# Substitutions in a minibinder against a mannose-family PTS subunit IIB

The target is the PTS system mannose/fructose/N-acetylgalactosamine-transporter subunit IIB from Lactobacillales, or possibly one domain of it.

Target sequence: MNVKLIRIDYRLIHGQVVTKWVKQKNINHIIVINNELASDSFMSDIYEMAAPSEVSVDILHVDQAIANKDDLGDGNILIILKDVKTAYDLINNGFNIEELQIGGLGGENDSVTILPGISVSQNDINLLEEIKNSCKRIYFNTLPSEPVMEIDDVINKYNKNRK

Starting binder: MAEIELTEEEQELFEKLREIVINEDEEELEEFMKEVGVKEFKKLFAYLLFDGDYEGPDEHDEDFDKKIQKFMKIVKENSQ

This is the structural model for those sequences.
């Protein structure tokens, strides 16, 4: 098992964004961990069809991912989560996340836009602060070609710009 | 990389789907799903999620993304 990237993106598999990360990290296996999607075969089919044909896709419940945390499959793996809460739940159940990429957060009424496509709420910040010391690195990056922001800078920007 | 490929007929159907999403026309979406059938709809909507022609300098078209997310909810409700 070779996990190359763990990415939070509220849109899951979407547009050219995922394809660019697939190329950058030489990914051949995408694992989506999301309870709602894993229980919805109609939408799961759509997301599986949206992936490149050379890339296998598995869509798992959180409990399935935890139960198989040491053997999620072969190849170069991209793990995609929809939100910070899922990462929090995985970590609290013994799923090892050394580096976490935040690539997309949709935001709420009180959110602060950190980067294009990444709007961070107070709840997101609270959860990130809870897991920050369990990860060696948390960083924000939309596309491989765009600037990276590290977690401490994002927290500072949020606190400076919150209402 | 192999991507979803559309025939000329499917490209015309895809353009209709894009217009339905842009106009936020929920009733026309439901009619469209019925007319093209489940298998064809899944293919066209998967292609929409990738947006094969979406290569602008700002890949974060938040307004269009919101419309897609809205319609994913409608698709879920109609798929049972």
């Amino acid at each position: 098992m070779n996990v190359k990237l763990i990415r939070i993106d509220y849109r899951l598999i979407h547009g050219q964004v995922v394809t660019k990360w697939v190329k950058q990290k030489n990914i051949n296996h995408i694992i989506v961990i999301n309870n709602e999607l894993a229980s919805d075969s109609f939408m799961s089919d759509i997301y599986e069809m949206a992936a490149p044909s050379e890339v296998s896709v598995d869509i798992l419940h959180v409990d399935q991912a935890i139960a198989n945390k040491d053997d999620l499959g072969d190849g170069n793996i991209l793990i995609i989560l929809k939100d910070v809460k899922t990462a929090y739940d995985l970590i609290n159940n013994g799923f090892n996340i050394e580096e976490l990429q935040i690539g997309g957060l949709g935001g709420e009424n009180d959110s602060v836009t950190i980067l294009p496509g990444i709007s961070v709420s107070q709840n997101d910040i609270n959860l990130l602060e809870e897991i920050k010391n369990s990860c060696k690195r948390i960083y924000f990056n939309t596309l491989p070609s765009e600037p990276v922001m590290e977690i401490d800078d994002v927290i500072n920007k949020y606190n400076k710009n919150r209402k | 990389m192999a991507e979803i490929e559309l025939t000329e007929e499917e490209q015309e159907l895809f353009e209709k789907l894009r217009e339905i999403v842009i106009n936020e026309d929920e009733e026309e979406l439901e009619e469209f799903m019925k007319e093209v059938g489940v298998k064809e709809f899944k293919k066209l909507f998967a292609y929409l999620l990738f947006d094969g022609d979406y290569e602008g300098p700002d890949e974060h078209d938040e307004d269009f993304d919101k419309k897609i997310q809205k319609f994913m909810k409608i698709v879920k409700e109609n798929s049972q």

All structures and binding outcomes described here are computed, and none has been measured.

## S79T

Binder substitution S79T merits a look because it leaves predicted binding about the same. S79, in helix 4, rests against target F42, whereas threonine only grazes it. Binder K76 also loses its salt bridge to target E36, but new contacts with target A50 and G106 may compensate. The starting design remains the current lead.

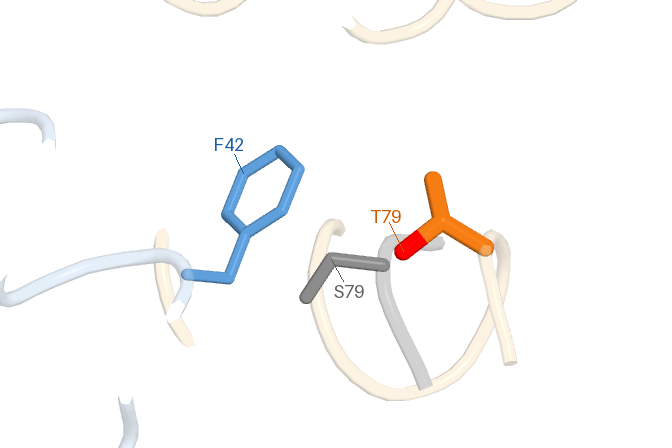
S79T beside target F42, with the old side chain in gray, the new one in orange and target residues in blue. Here and below, any dashes link polar atoms that lie close in one sampled model; the text follows the consensus of the predictions, so the two can differ.

## K42R, E59D and Q69R

K42R, E59D and Q69R together probably make a far worse binder, according to the model. In the current lead, K42 of helix 3 lies against target F42, D45 and I46 and forms a salt bridge with D45. In helix 4, E59 only brushes target K20 and L143, and Q69 brushes target R11. The variant cannot be placed reliably, so any cause is conjecture. Arginine keeps the charge at position 42 but changes its shape, and at position 69 it could repel target R11. None is retained.

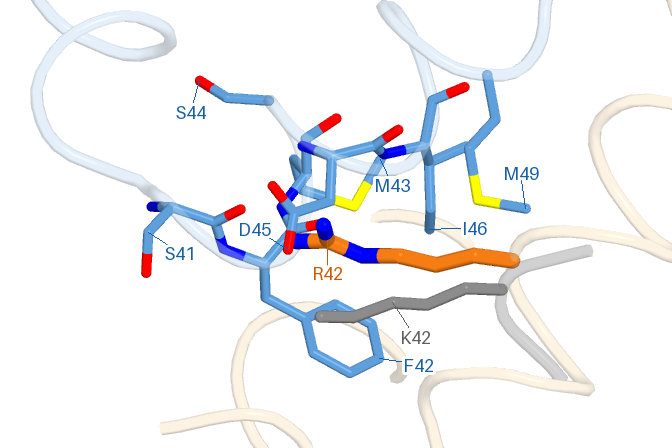
K42R laid onto the earlier design's pose, near target F42, D45, I46 and M49.

## K42T and M72E

Of note, K42T with M72E greatly weakens predicted affinity. Threonine is uncharged and too short to replace lysine's salt bridge with target D45. M72, in helix 4, nestles against target M43 and Y47, where glutamate introduces a charge. With no dependable pose, this variant cannot separate the two effects, and both substitutions are dropped.

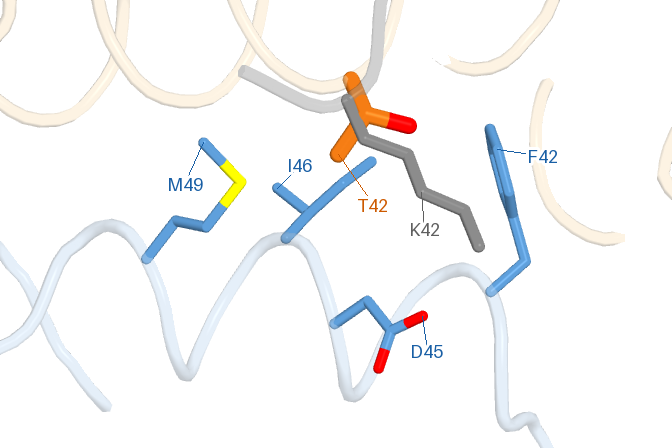
K42T with target F42, D45, I46 and M49.

## M1L and E3F

M1L with E3F deserves attention because it improves predicted binding. Both lie in the binder's N-terminal loop. Leucine keeps methionine's contacts with target K23 and P52, exchanging T19 for E54. E3 has no lasting contact, whereas F3 lies against target T19 and P52, and binder I4 now reaches target M49. Covering the nonpolar proline ring and threonine methyl group plausibly helps, although neither substitution is isolated. The pair enters the current lead.

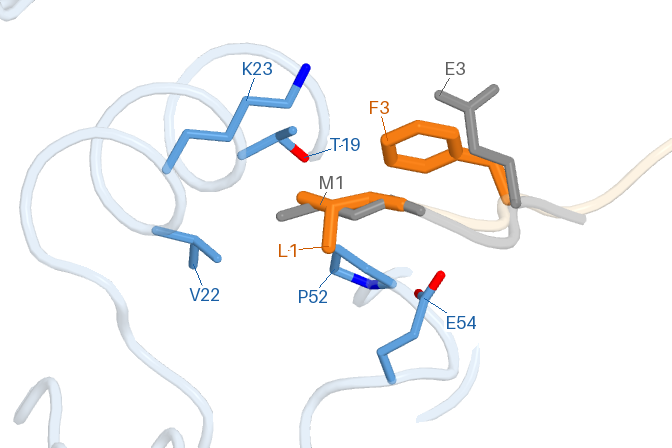
M1L and E3F beside target T19, V22, K23, P52 and E54.

## L1K, F41D and F45L

The combination of L1K, F41D and F45L is modelled as probably a far worse binder. In the current lead, L1 meets target K23, P52 and E54, while F41 and F45 of helix 3 meet target F42 and I46, respectively. The variant has no trustworthy pose. Lysine beside target K23, aspartate against an aromatic ring and a smaller side chain over I46 could each contribute. All three are discarded.

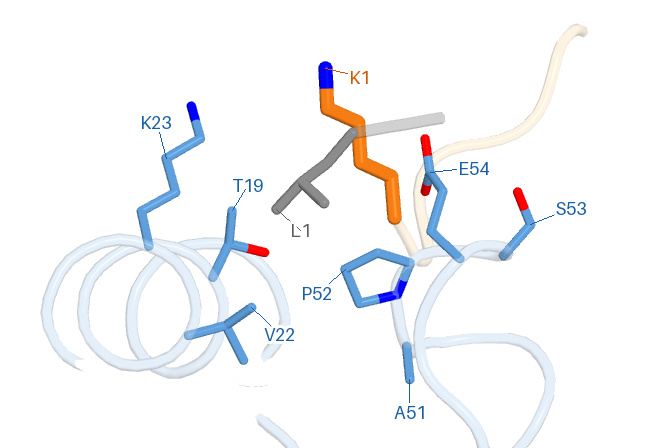
L1K laid onto the earlier design's pose, near target T19, K23, P52 and E54.

## K43F

Note that K43F weakens predicted affinity. Both lysine and phenylalanine at this helix 3 position touch target M49, so the ring gains no new partner. Meanwhile, binder L1 leaves target P52, and binder A2 loses its backbone hydrogen bonds to target S53 and E54. The bulkier ring may disturb the N-terminal loop, which also approaches M49. K43 is kept.

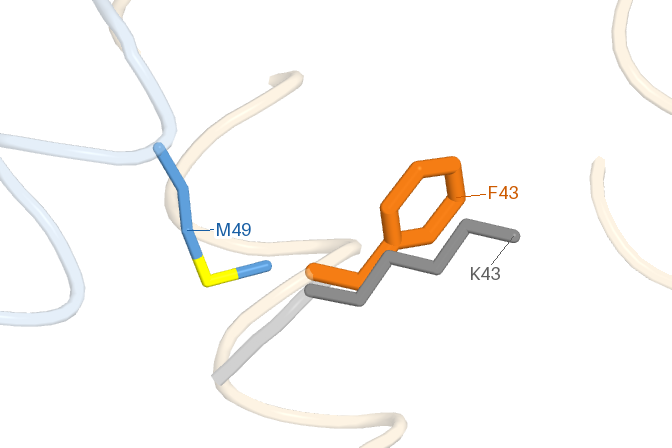
K43F beside target M49.

## L1Y and F45I

L1Y with F45I is of interest because it impairs predicted binding. The pose shifts, and tyrosine gives up leucine's contacts with target K23, P52 and E54, merely skimming Q16. Binder A2 loses its bonds to target S53 and E54, and binder I4 leaves target M49. Isoleucine at position 45 still meets target I46. The losses cluster at the N-terminus, suggesting a poor fit for tyrosine, but F45I could also drive the shift. Neither is adopted.

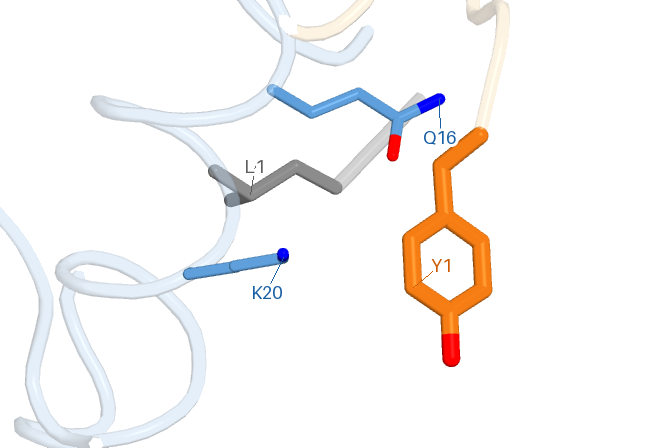
L1Y near target Q16 and K20, with the old binder laid onto the new pose.

## F50Q

F50Q is probably a far better binder, by the model's estimate. In the current lead, F50 of helix 3 leans on target G15. Glutamine instead forms a hydrogen bond to the backbone of target A50, which a phenyl ring cannot do. Helix 4 also engages further, with binder K66 meeting target G106, Q69 meeting target Y10, and K76 regaining its salt bridge to target E36. Satisfying a backbone polar group with a slimmer side chain may let the whole binder seat better. This variant becomes the current lead.

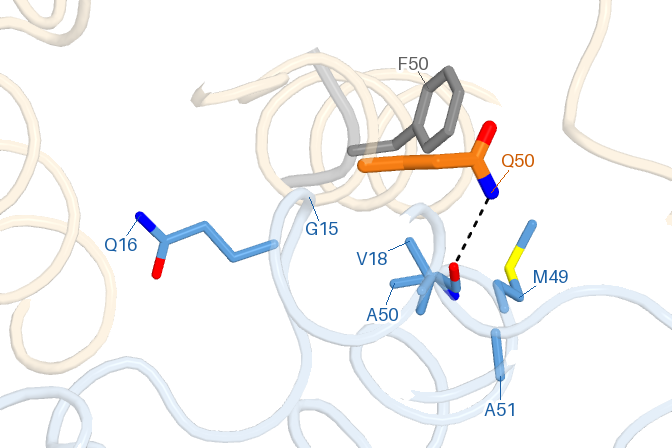
F50Q among target G15, Q16, V18, M49, A50 and A51.

## A2H, V38G and K76M

Notably, A2H, V38G and K76M together improve predicted affinity. Histidine preserves the loop's backbone bonds to target S53 and E54 and adds a side-chain hydrogen bond and close contact with E54. Glycine in helix 3 largely surrenders valine's contact with target F42. Methionine in helix 4 trades the salt bridge to target E36 for packing against E36 and M43, while still touching D40. Binder S79 also gains a hydrogen bond to target D40. The additions apparently outweigh the losses, though credit cannot be divided, and all three join the current lead.

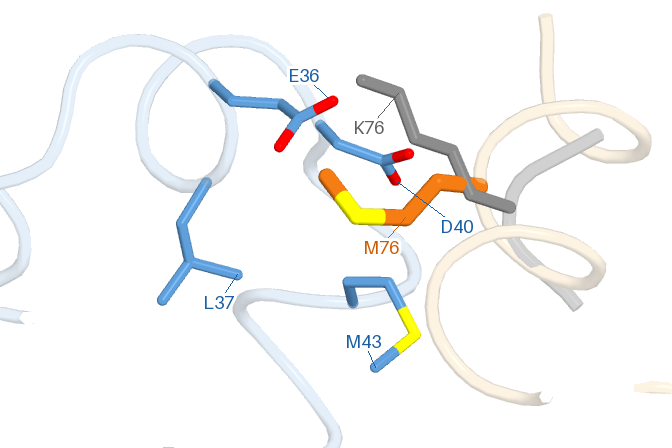
K76M beside target E36, L37, D40 and M43.

## F41H, E62D and V75I

F41H, E62D and V75I are worth examining because together they impair predicted binding. H41 still meets target F42, and I75 in helix 4 keeps valine's contacts with target F42 and M43. Also in helix 4, the shorter D62 touches target G117 but loses glutamate's hydrogen bond to its backbone. Binder L1 releases target K23, P52 and E54. A more polar ring beside target F42 may be unfavorable, but the contacts single out no cause. The current lead is unchanged.

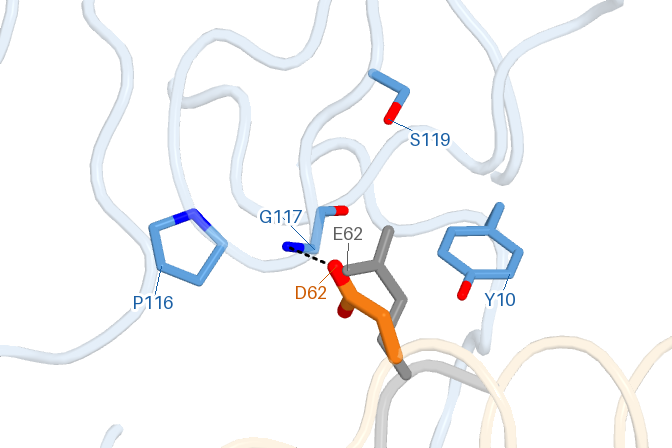
E62D near target Y10, P116, G117 and S119.

## M72E

M72E alone is probably a neutral change in the model. Glutamate preserves methionine's contacts with target M43 and Y47 and adds a hydrogen bond to Y47, which may offset the cost of placing a charge there. Binder L1 moves from its usual partners to target T19, and binder E55 gains a salt bridge to target K20. This tolerance points to K42T as the likelier cause of the earlier paired loss, although the background now differs. M72 is retained.

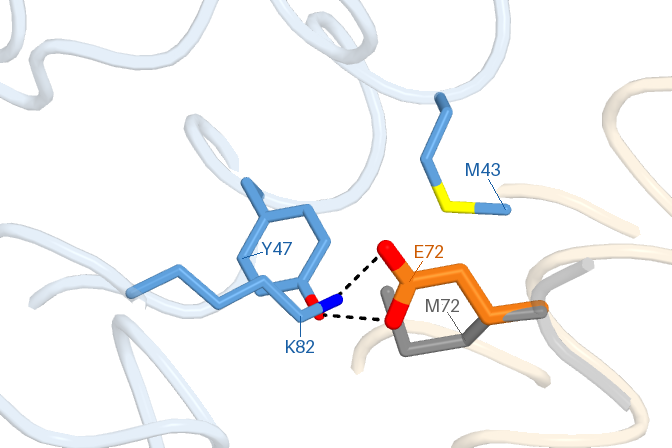
M72E with target M43, Y47 and K82.

## H2Y and L49Y

Of note, H2Y with L49Y sharply weakens predicted affinity. Y2 keeps the backbone bonds but loses histidine's side-chain interactions with target E54. L49, in helix 3, lies against target Y47 and A50 and makes a backbone-to-backbone hydrogen bond with target G15. Y49 loses the G15 bond and A50 contact, extending instead to target R11, I13 and H14 and bonding to the R11 backbone. Binder A46 leaves target A50, and K66 leaves target G106. The larger ring may prop the interface open, though H2Y could share responsibility. Neither is carried forward.

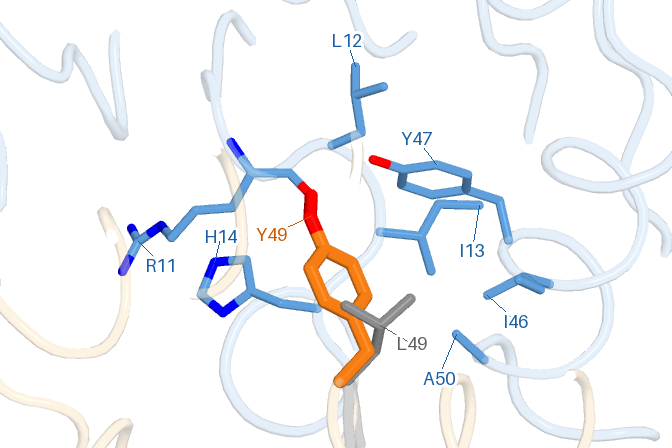
L49Y among target R11, I13, H14, Y47 and A50.

## F41A, L49V and D65E

F41A, L49V and D65E warrant a look because together they impair predicted binding. Alanine no longer holds target F42. Valine keeps the backbone bond to target G15 and touches H14, but misses Y47 and A50. In helix 4, E65 still contacts target R11 but lacks aspartate's salt bridge, suggesting that reach matters as well as charge. Binder Q69 also loses a hydrogen bond to target K82. Any of these losses could contribute, and the current lead stands.

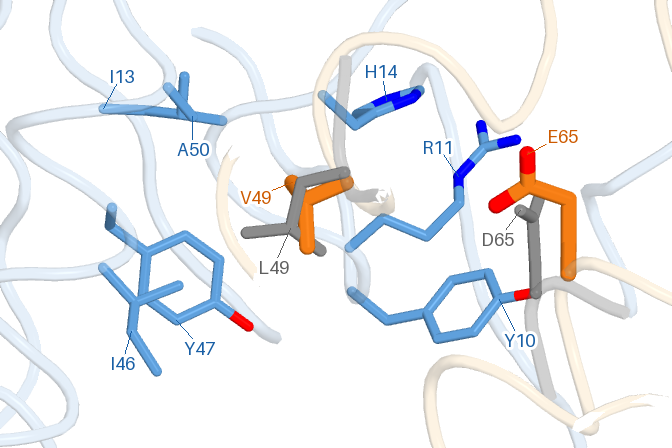
L49V and D65E near target Y10, R11, H14, Y47 and A50.

## F3M

F3M is modelled as probably neutral. Methionine covers target T19 and P52 just as phenylalanine does, suggesting that this site accepts a sizeable nonpolar side chain whether or not it is aromatic. A new salt bridge between binder K73 and target E36 brings no evident benefit. F3 stays.

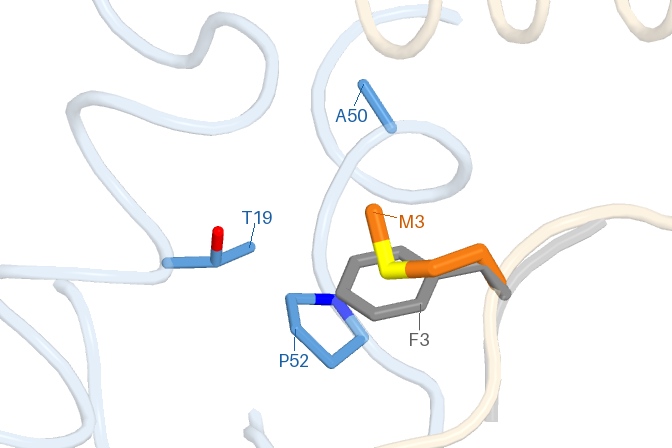
F3M beside target T19, A50 and P52.

## D53A and E62D

Note that D53A with E62D leaves predicted affinity essentially as it is. D53, in a binder loop, only skirts target H14, G15 and Q16, whereas alanine settles against target T19. D62 exchanges glutamate's interactions with target G117 for a hydrogen bond to target Y10. The G117 bond therefore looks replaceable, unless D53A masks its loss. Neither substitution is kept.

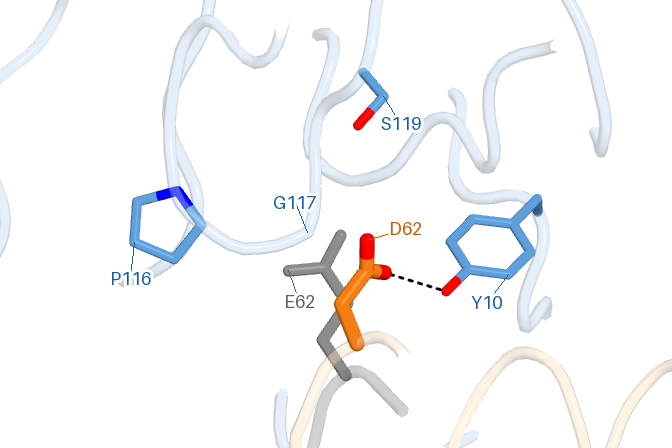
E62D with target Y10, P116, G117 and S119.

## Final design

The best design carries M1L, A2H, E3F, V38G, F50Q and K76M. It is predicted to bind far better than the starting binder, with a confidently modelled interface.

Final sequence: LHFIELTEEEQELFEKLREIVINEDEEELEEFMKEVGGKEFKKLFAYLLQDGDYEGPDEHDEDFDKKIQKFMKIVMENSQ

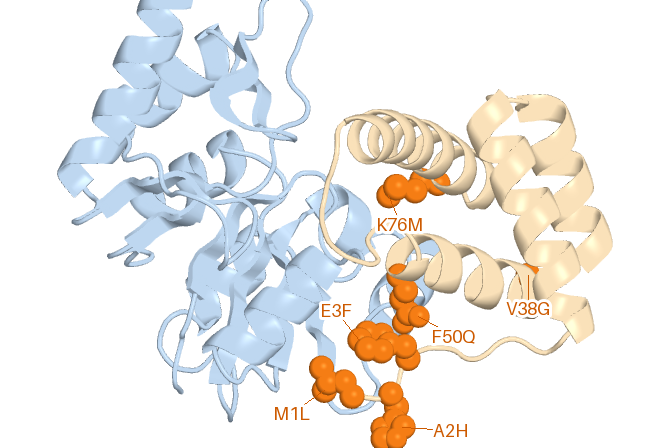
The final complex, with the target in pale blue, the binder in pale orange and side chains that differ from the start as orange spheres.

## What the predictions favor

The predictions favor nonpolar coverage of the target's helical patch at F42, M43, I46, Y47, M49 and A50. Binder F41, F45, A46, L49, M72, V75 and M76 supply it, although position 72 tolerates a glutamate that bonds to target Y47.

Polar groups fare well where they meet a specific partner. The clearest case is glutamine at binder position 50, bonded to the backbone of target A50. Lysine at 42, paired with target D45, and aspartate at 65, paired with target R11, also appear worth keeping, though neither is varied alone.

In the binder's N-terminal loop, the predictions favor leucine at 1, histidine at 2 to engage target E54, and phenylalanine or methionine at 3 over target T19 and P52.

Phenylalanine is disfavored at binder positions 43 and 50. On the weaker evidence of combined substitutions, designs should also avoid tyrosine at 1 or 2, small or polar residues at 41, and side chains larger or smaller than leucine at 49.